# Substitutions in a minibinder for DNA-3-methyladenine glycosylase

The target is DNA-3-methyladenine glycosylase: MFRKRMPAFRMAQLSRTVLRKKLRLSESKASQSQPESDSLGDHPLASPRSPAPEYSIYFTRHTSNSSRLGPEFFDQPAVTLARAFLGQILVRRLPDGAEVRGRVVETEAYLGAEDEAAHSRGGRQTPRNKGMFMKPGTLYVYIVYGMYFCMNVSSQGEGACILLRSLEPVEGLEMMRQLRNAHRKGAARALKDRELCNGPSKLCQALAIDKSFDQRDLAEEEAIWLEQGPERPGEHTVVAAPRIGINYAGEWALKPLRFYIQGNPYVSVVDRKVEQEMQASG

The starting binder, our first template: MNLDDLSDEELVERAQEILLRILFDGDPDSAAPPEFYAIMLALLGDDDDDDESQKVQKDIGQEAMKEQLDAGNSTEEEVRDAMDNVEEQ

Predicted complex (target, then binder):
């Protein structure tokens, strides 16, 4: 079905649409880009000192808030960070004050300029992918076809990040179901719990994550944050497999840069071949 | 195949295949959103903004849907249902 070629006439129309867009961009690029030269930032007398609330280590916010992961957690290379995210709890506070929580069970690492699958390949930086070049813990959220979002978190390294691919729902499942249903046609059957967040765009729908989160800092935001999970997955339960949907990336399509918790039913894509090879080696 | 080796026409054709899977399957995660975004970057270059990218994406999707209808691969109701999901927001 999807293998039919378009007629040459329709291809020519689409090519003209793209060409008109490229011509507008080329005319815009004729203006000189301005180099960045602000290495001598002046600090006014008012240094920010929002003093962190003065809590002793014995009076920190007791529930799971004392376990919120800070900037030092995000300041790791992409592969290390992608693995470290597994088992942690992503929390979203909705505008009405309700909180939803999902355990991270599947991630991908994107290694920056050298990575032929990365949006930053070749050092490419655009207004759309700027979050990949900001400090570790910065969200990079992009949109596909006006309605589907994917959320990445920048890591150590220029243009490096991780993609969140799947969550195990932990808290607020009925709210997640309502949010997911808002994007579904009428008489669709009821969503099972494991269908709420088992994919990168599904988890964004379930947690009401959209483009407005782009370039926000996951270590500082009040509407979204990461908490240390109550249990770590065992070292022997993490599978490293090829990333999904990057066949265009040549040899990079084969590198084991997707990480997931083996046996977890909320993982979106299981690589049985890799799992069998792991068992044969072990 | 490296995306930089593809012509604009080949990039558009590949984008259309992905959009058709997204729109008809209703599950964008099965159709490789990272590849689609990478194709749009290759087509539009480094200076494009999201609003222009979304406009071109809609044009590509509309042409793909017209082709499905003209070829008899889809009914008018199926095309309308697929496009209504997008136009809600």
């Amino acid at each position: 079905m999807f293998r039919k070629r378009m007629p040459a006439f329709r291809m020519a129309q689409l090519s003209r649409t793209v060409l008109r867009k490229k011509l507008r961009l080329s005319e815009s690029k004729a203006s000189q880009s301005q180099p960045e030269s602000d290495s001598l930032g002046d600090h006014p007398l008012a240094s920010p000192r929002s003093p962190a609330p003065e809590y002793s280590i014995y009076f920190t916010r007791h529930t799971s808030n004392s376990s919120r992961l800070g900037p030092e957690f995000f300041d790791q290379p992409a592969v290390t960070l992608a693995r470290a995210f597994l088992g942690q709890i992503l929390v979203r506070r909705l505008p009405d004050g309700a909180e939803v929580r999902g355990r991270v069970v599947e991630t991908e690492a994107y290694l920056g300029a050298e990575d032929e699958a990365a949006h930053s390949r070749g050092g490419r930086q655009t207004p759309r992918n700027k979050g990949m070049f900001m400090k570790p813990g910065t969200l990079y959220v992009y949109i596909v076809y006006g309605m589907y979002f994917c959320m990445n978190v920048s890591s150590q390294g220029e243009g490096a990040c991780i993609l969140l691919r799947s969550l195990e729902p932990v808290e607020g499942l009925e709210m997640m179901r309502q949010l997911r249903n808002a994007h579904r046609k009428g008489a669709a059957r009821a969503l099972k719990d494991r269908e709420l967040c088992n994919g990168p765009s599904k988890l964004c729908q379930a947690l009401a994550i959209d483009k407005s989160f782009d370039q926000r800092d996951l270590a500082e935001e009040e509407a979204i944050w990461l908490e240390q999970g109550p249990e770590r997955p065992g070292e022997h339960t993490v599978v490293a497999a090829p990333r999904i949907g990057i066949n265009y990336a040549g040899e990079w399509a084969l590198k084991p840069l997707r990480f997931y918790i083996q046996g977890n039913p909320y993982v979106s894509v299981v690589d049985r071949k890799v799992e069998q090879e792991m068992q044969a080696s072990g | 195949m490296n995306l930089d080796d593809l012509s604009d026409e080949e990039l558009v054709e590949r984008a259309q295949e992905i959009l058709l899977r997204i729109l008809f399957d209703g599950d964008p995660d099965s159709a490789a959103p990272p590849e689609f975004y990478a194709i749009m970057l290759a087509l539009l270059g480094d200076d494009d903004d999201d609003d222009e990218s979304q406009k071109v994406q809609k044009d590509i999707g509309q042409e793909a849907m017209k082709e499905q209808l003209d070829a008899g691969n889809s009914t008018e109701e199926e095309v309308r249902d697929a496009m209504d999901n997008v136009e809600e927001q």

All structures and outcomes here are computed rather than measured, so they may be mistaken.

## Tryptophan in place of Asp49, alanine in place of Glu67

Problem: Binder Asp49, in a loop, grazes target Arg128. Glu67, in helix 3, contacts target Met6 and Pro7 and pairs with Arg10. Can tryptophan and alanine replace these acids?

Solution: The calculation disfavors the variant and cannot place it reliably. Losing the Arg10 salt bridge may matter, but neither substitution is tested alone.

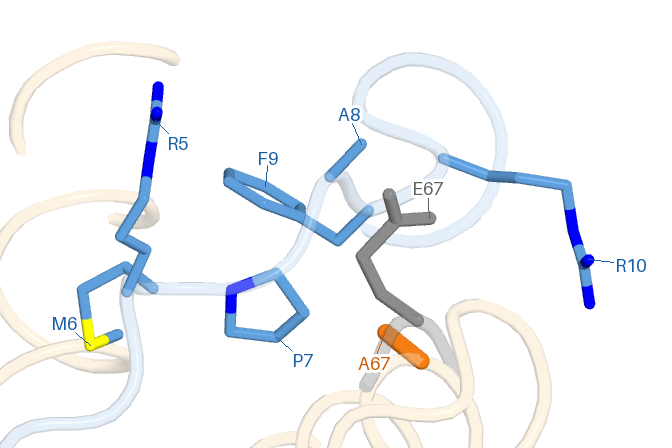
Alanine (orange) in place of Glu67 (gray), with target Met6, Pro7 and Arg10 (blue). Only one of the repeated predictions is pictured each time, with dashes for its possible hydrogen bonds; the description keeps to bonds found in a majority of the models.

## Serine in place of Gly45, glycine in place of Met83

Problem: The binder's loop backbone at Gly45 hydrogen-bonds to target Arg128, while Met83 in helix 4 brushes target Tyr145. What do serine and glycine do?

Solution: Binding is less likely, by the model, and the pose is uncertain. Serine could restrict the loop, or glycine could loosen the helix.

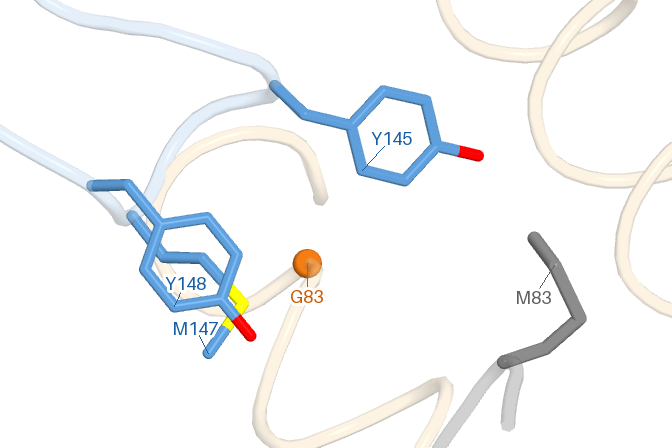
Glycine in place of Met83, overlaid on the template's pose near target Tyr145.

## Histidine in place of Leu43

Problem: Leu43, in binder helix 2, rests against target Val18, and its backbone hydrogen-bonds to target Lys22. Does histidine suit this spot?

Solution: It is predicted to be severely damaging, with no dependable pose. A polar ring is probably a poor partner for hydrophobic valine.

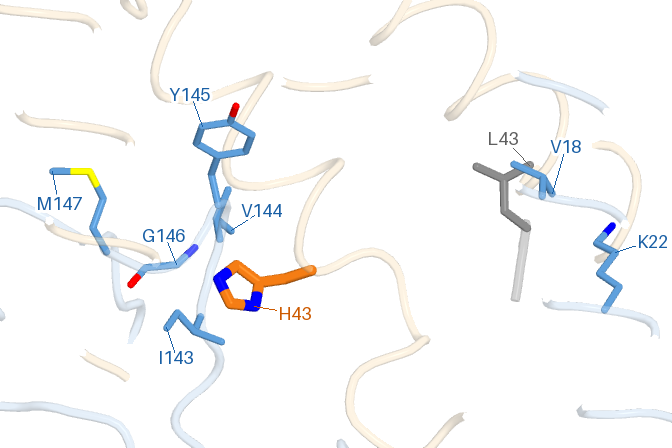
Histidine in place of Leu43, overlaid on the template's pose near target Val18 and Lys22.

## Arginine in place of Tyr37

Problem: Tyr37, in binder helix 2, lies against target His119 and Tyr142. How does arginine compare?

Solution: Arginine is computed to be unfavorable, and the binder's placement is unresolved. The likely costs are lost aromatic packing and a positive charge near target Arg128.

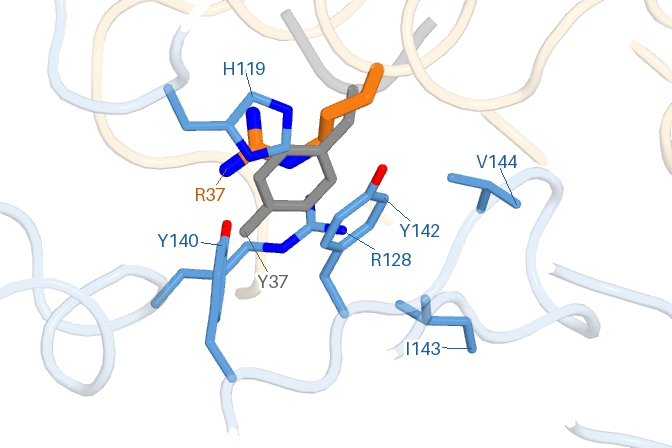
Arginine in place of Tyr37, with target His119, Arg128 and Tyr142.

## Isoleucine in place of Glu35, arginine in place of Val56

Problem: Binder Glu35 (helix 2) touches target Tyr248, and binder Val56 (helix 3) touches target Lys21. What follows from isoleucine and arginine?

Solution: The pair is strongly disfavored by the calculation, which finds no convincing complex. Arginine may repel Lys21, though either substitution could be responsible.

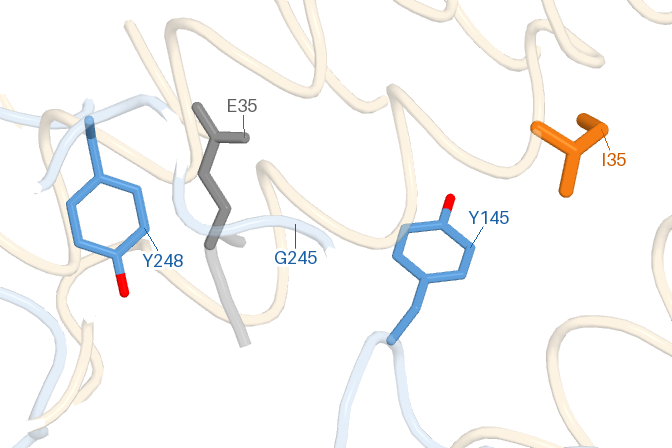
Isoleucine in place of Glu35, overlaid on the template's pose near target Tyr248.

## Tryptophan in place of both Glu9 and Tyr37

Problem: Glu9, in binder helix 1, meets target Met11 and Ser15, while binder Tyr37 meets target His119 and Tyr142. Do two tryptophans fit?

Solution: By the model, this variant is far less likely to bind. Crowding is plausible, but there is no trustworthy pose to show where.

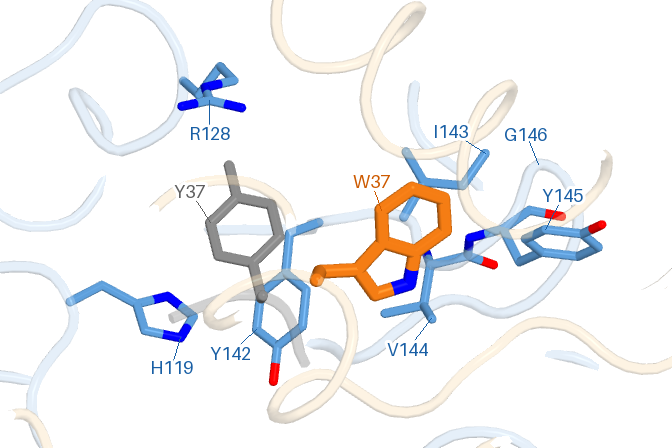
Tryptophan in place of Tyr37, overlaid on the template's pose near target His119 and Tyr142.

## Phenylalanine in place of Asp29

Problem: Binder loop residue Asp29 nestles against target Gly199 through Lys202, hydrogen-bonding to Ser201's side chain and the backbones of Ser201 and Lys202. Can phenylalanine serve here?

Solution: The substitution is predicted to be damaging and leaves the pose in doubt. Aspartate probably caps the start of a target helix, which phenylalanine's side chain cannot do.

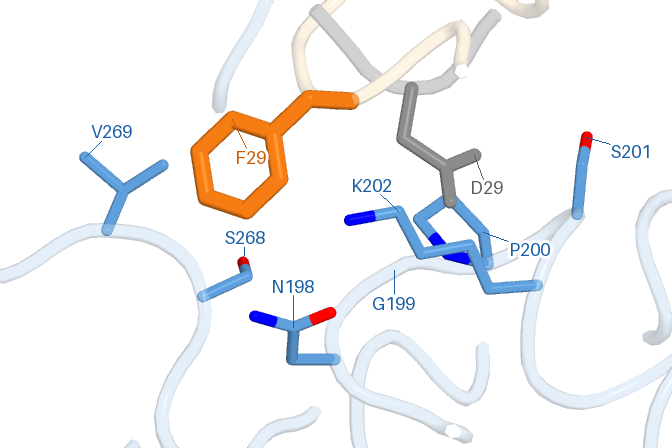
Phenylalanine in place of Asp29, with target Gly199 through Lys202.

## Aspartate in place of Leu41

Problem: Leu41, in binder helix 2, only skims target Arg124 and Arg128. What does aspartate change?

Solution: The calculation favors it, and this variant becomes the template. Asp41 forms salt bridges with both arginines and a backbone hydrogen bond to Arg124. Charge pairing apparently outweighs the contacts that binder Asp50 and Ser53 lose with Arg128.

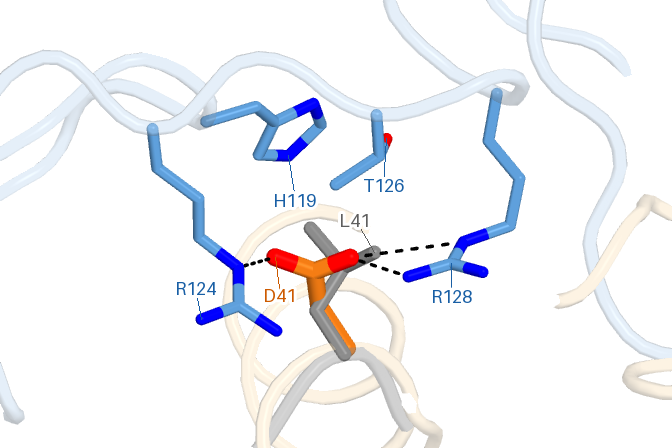
Aspartate in place of Leu41, with target Arg124 and Arg128.

## Phenylalanine in place of Glu52

Problem: Glu52, in binder helix 3, forms a salt bridge with target Lys21. What happens with phenylalanine?

Solution: It is predicted to be tolerated, without gain, so the template stays. Phe52 makes no lasting target contact, suggesting that this bridge contributes little.

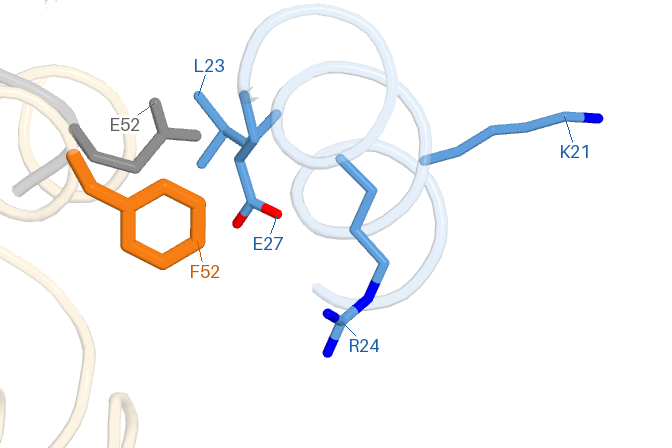
Phenylalanine in place of Glu52, with target Lys21 and Arg24.

## Asparagine in place of Pro34, tyrosine in place of Asp48

Problem: Pro34, in binder helix 2, lightly touches several target residues, including Tyr110, His119 and Tyr142. The binder's loop backbone at Asp48 hydrogen-bonds to target Arg128. How do asparagine and tyrosine fare?

Solution: Together they are computed to be favorable, and both join the template. Asn34 hydrogen-bonds to Tyr110, His119 and Tyr142. Tyr48 keeps the Arg128 bond, contacts target Leu25 and hydrogen-bonds to target Lys22's backbone. Either set of contacts could explain the gain.

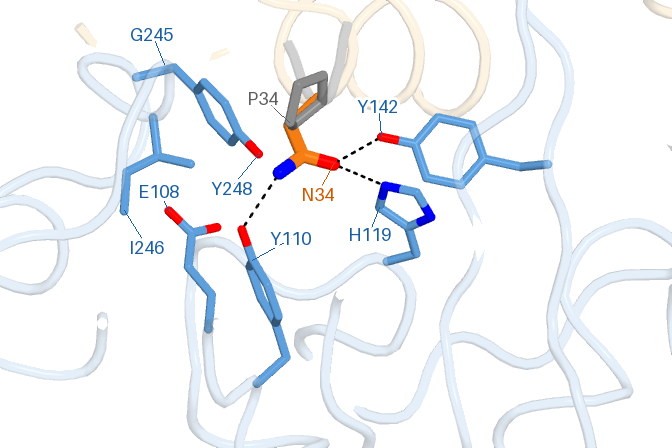
Asparagine in place of Pro34, with target Tyr110, His119 and Tyr142.

## Alanine in place of Leu23

Problem: Leu23, in binder helix 1, leans on target Tyr145. What does trimming it to alanine do?

Solution: Binding becomes more likely, by the model, and alanine is carried forward. Ala23 has no persistent target contact, but the binder shifts, bringing its Ile18, Ile22 and Pro28 against Tyr145 while its Asp4 loses a salt bridge to target Arg121. Removing bulk may let these neighbors settle around the ring.

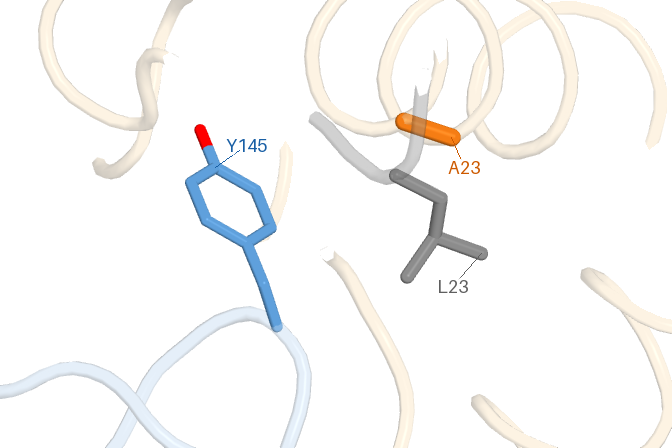
Alanine in place of Leu23, with target Tyr145.

## Isoleucine in place of Pro28

Problem: Binder loop residue Pro28 now contacts target Tyr145, Tyr148 and Ser201. Is isoleucine a match?

Solution: The calculation disfavors it. Ile28 retains Tyr148 and Ser201 but loses Tyr145, and in the shifted pose binder Asp41 no longer pairs with target Arg121. Proline's rigidity may help position this loop.

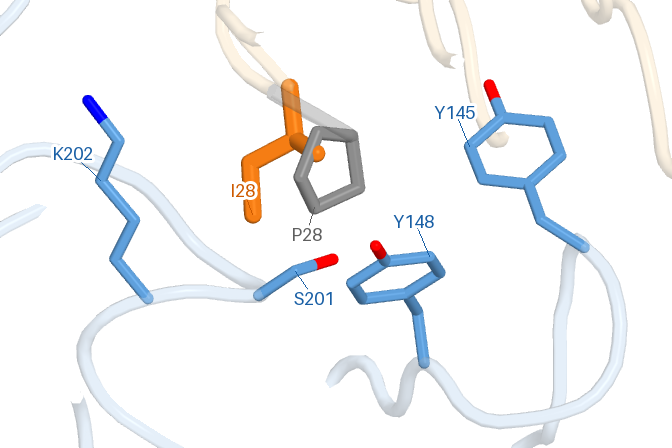
Isoleucine in place of Pro28, with target Tyr145, Tyr148 and Ser201.

## Threonine in place of Leu3, tyrosine in place of Leu20

Problem: Binder Leu3, in the opening loop, sits against target Tyr248, whereas Leu20 in helix 1 has no regular target partner. What do threonine and tyrosine bring?

Solution: This combination is computed to be unfavorable. The pose moves, Thr3 scarcely reaches Tyr248, and Tyr20 finds no stable contact. Reduced hydrophobic packing is a possible cause, though the two effects cannot be separated.

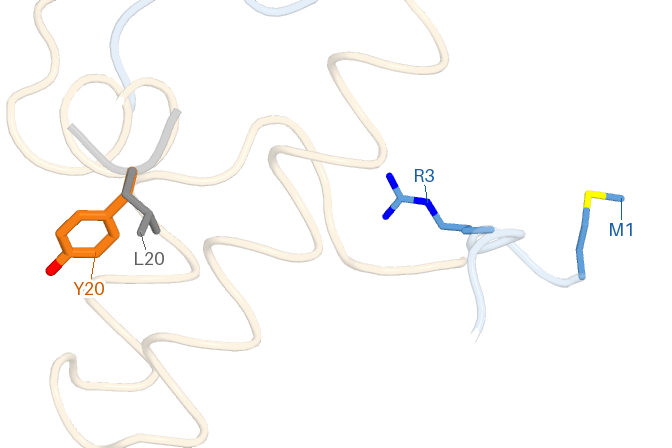
Tyrosine in place of Leu20, with target Met1 and Arg3.

## Isoleucine in place of Glu13

Problem: Glu13, in binder helix 1, makes glancing contact with target Arg5. Does isoleucine make a difference?

Solution: The variant is about as likely to bind, by the model, and is not kept. Ile13 holds no target contact, so the position seems peripheral.

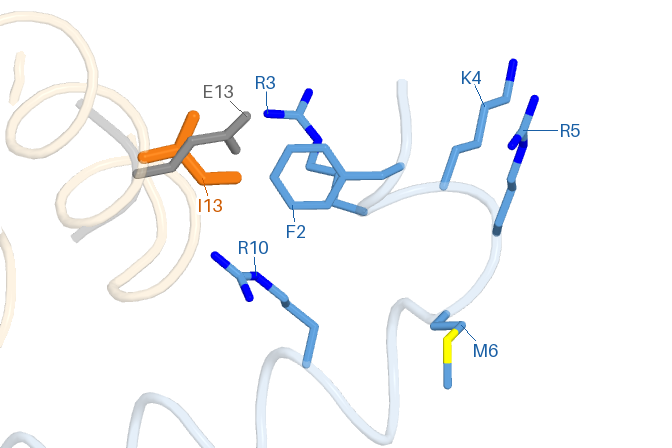
Isoleucine in place of Glu13, with target Arg5 and Met6.

## Isoleucine in place of Leu19

Problem: Leu19, in binder helix 1, presses against target Tyr145. How does its isomer behave?

Solution: Isoleucine is predicted to be tolerated, with no advantage, and the template keeps leucine. Ile19 still touches Tyr145, and contacts gained and lost elsewhere appear to balance.

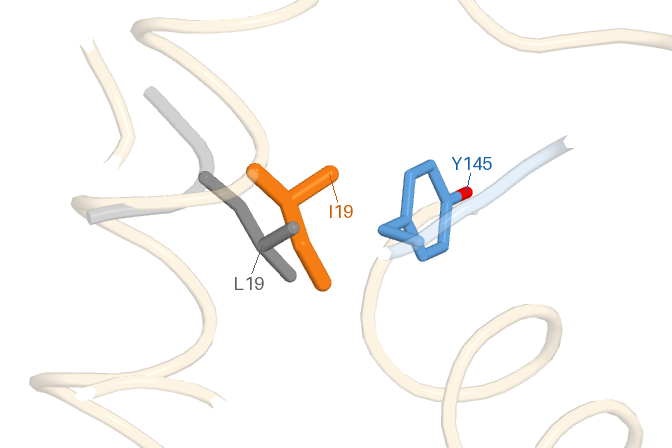
Isoleucine in place of Leu19, with target Tyr145.

## Leucine in place of Phe36

Problem: Phe36, in binder helix 2, also contacts target Tyr145 in this template. What if leucine takes over?

Solution: Leucine is predicted to be advantageous and enters the template. It merely brushes target Val144, but binder Ile22 and Gly26 gain contacts with target Tyr148, and binder Pro28 trades Tyr145 for Val144. The benefit may come from this repacking.

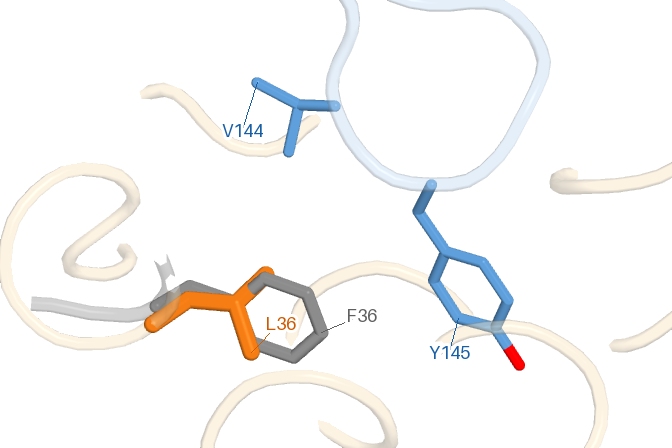
Leucine in place of Phe36, with target Val144 and Tyr145.

## Asparagine in place of Asp27

Problem: Binder loop residue Asp27 makes a salt bridge with target Lys202. What is the effect of uncharged asparagine?

Solution: The change is computed to be roughly neutral, so aspartate remains. Asn27 only grazes target Tyr148, Ser201 and Lys202, which suggests the bridge is dispensable.

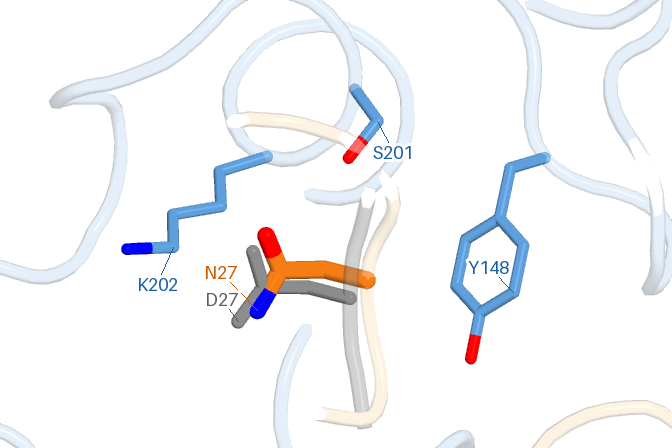
Asparagine in place of Asp27, with target Tyr148, Ser201 and Lys202.

## What this target wants from a binder

The best design overall: MNLDDLSDEELVERAQEILLRIAFDGDPDSAAPNELYAIMDALLGDDYDDDESQKVQKDIGQEAMKEQLDAGNSTEEEVRDAMDNVEEQ

It carries the new residues Ala23, Asn34, Leu36, Asp41 and Tyr48, and by the model it is far more likely to bind than the start.

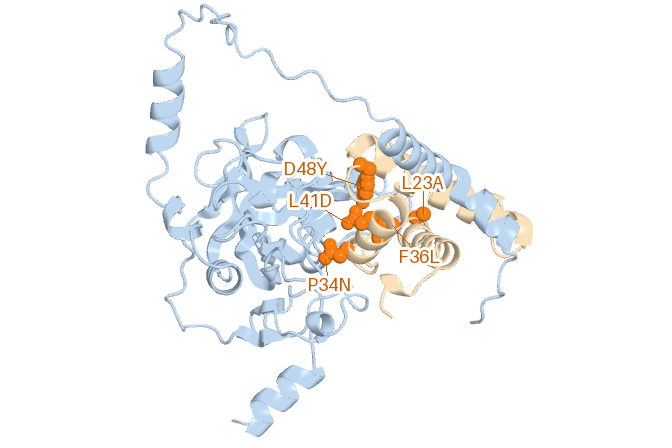
The final complex, with the target pale blue, the binder pale orange and the substituted side chains as orange spheres.

The predictions favor polar side chains with several partners: binder Asp29 at target Ser201 and Lys202, and binder Asp41 among the target's arginines, finally Arg121 and Arg128. They also favor binder Asn34, hydrogen-bonded to target Tyr110, His119 and Tyr142, together with binder Tyr48, although these two are assessed only as a pair.

For packing, the calculation prefers binder Leu43 on target Val18, binder Tyr37 on target His119 and Tyr142, and a rigid proline at binder position 28. Near target Tyr145, it favors smaller hydrophobic side chains at binder positions 23 and 36. The salt bridges from binder positions 27 and 52 each look optional.

The predictions argue against histidine at binder position 43, arginine at 37, phenylalanine at 29 and isoleucine at 28.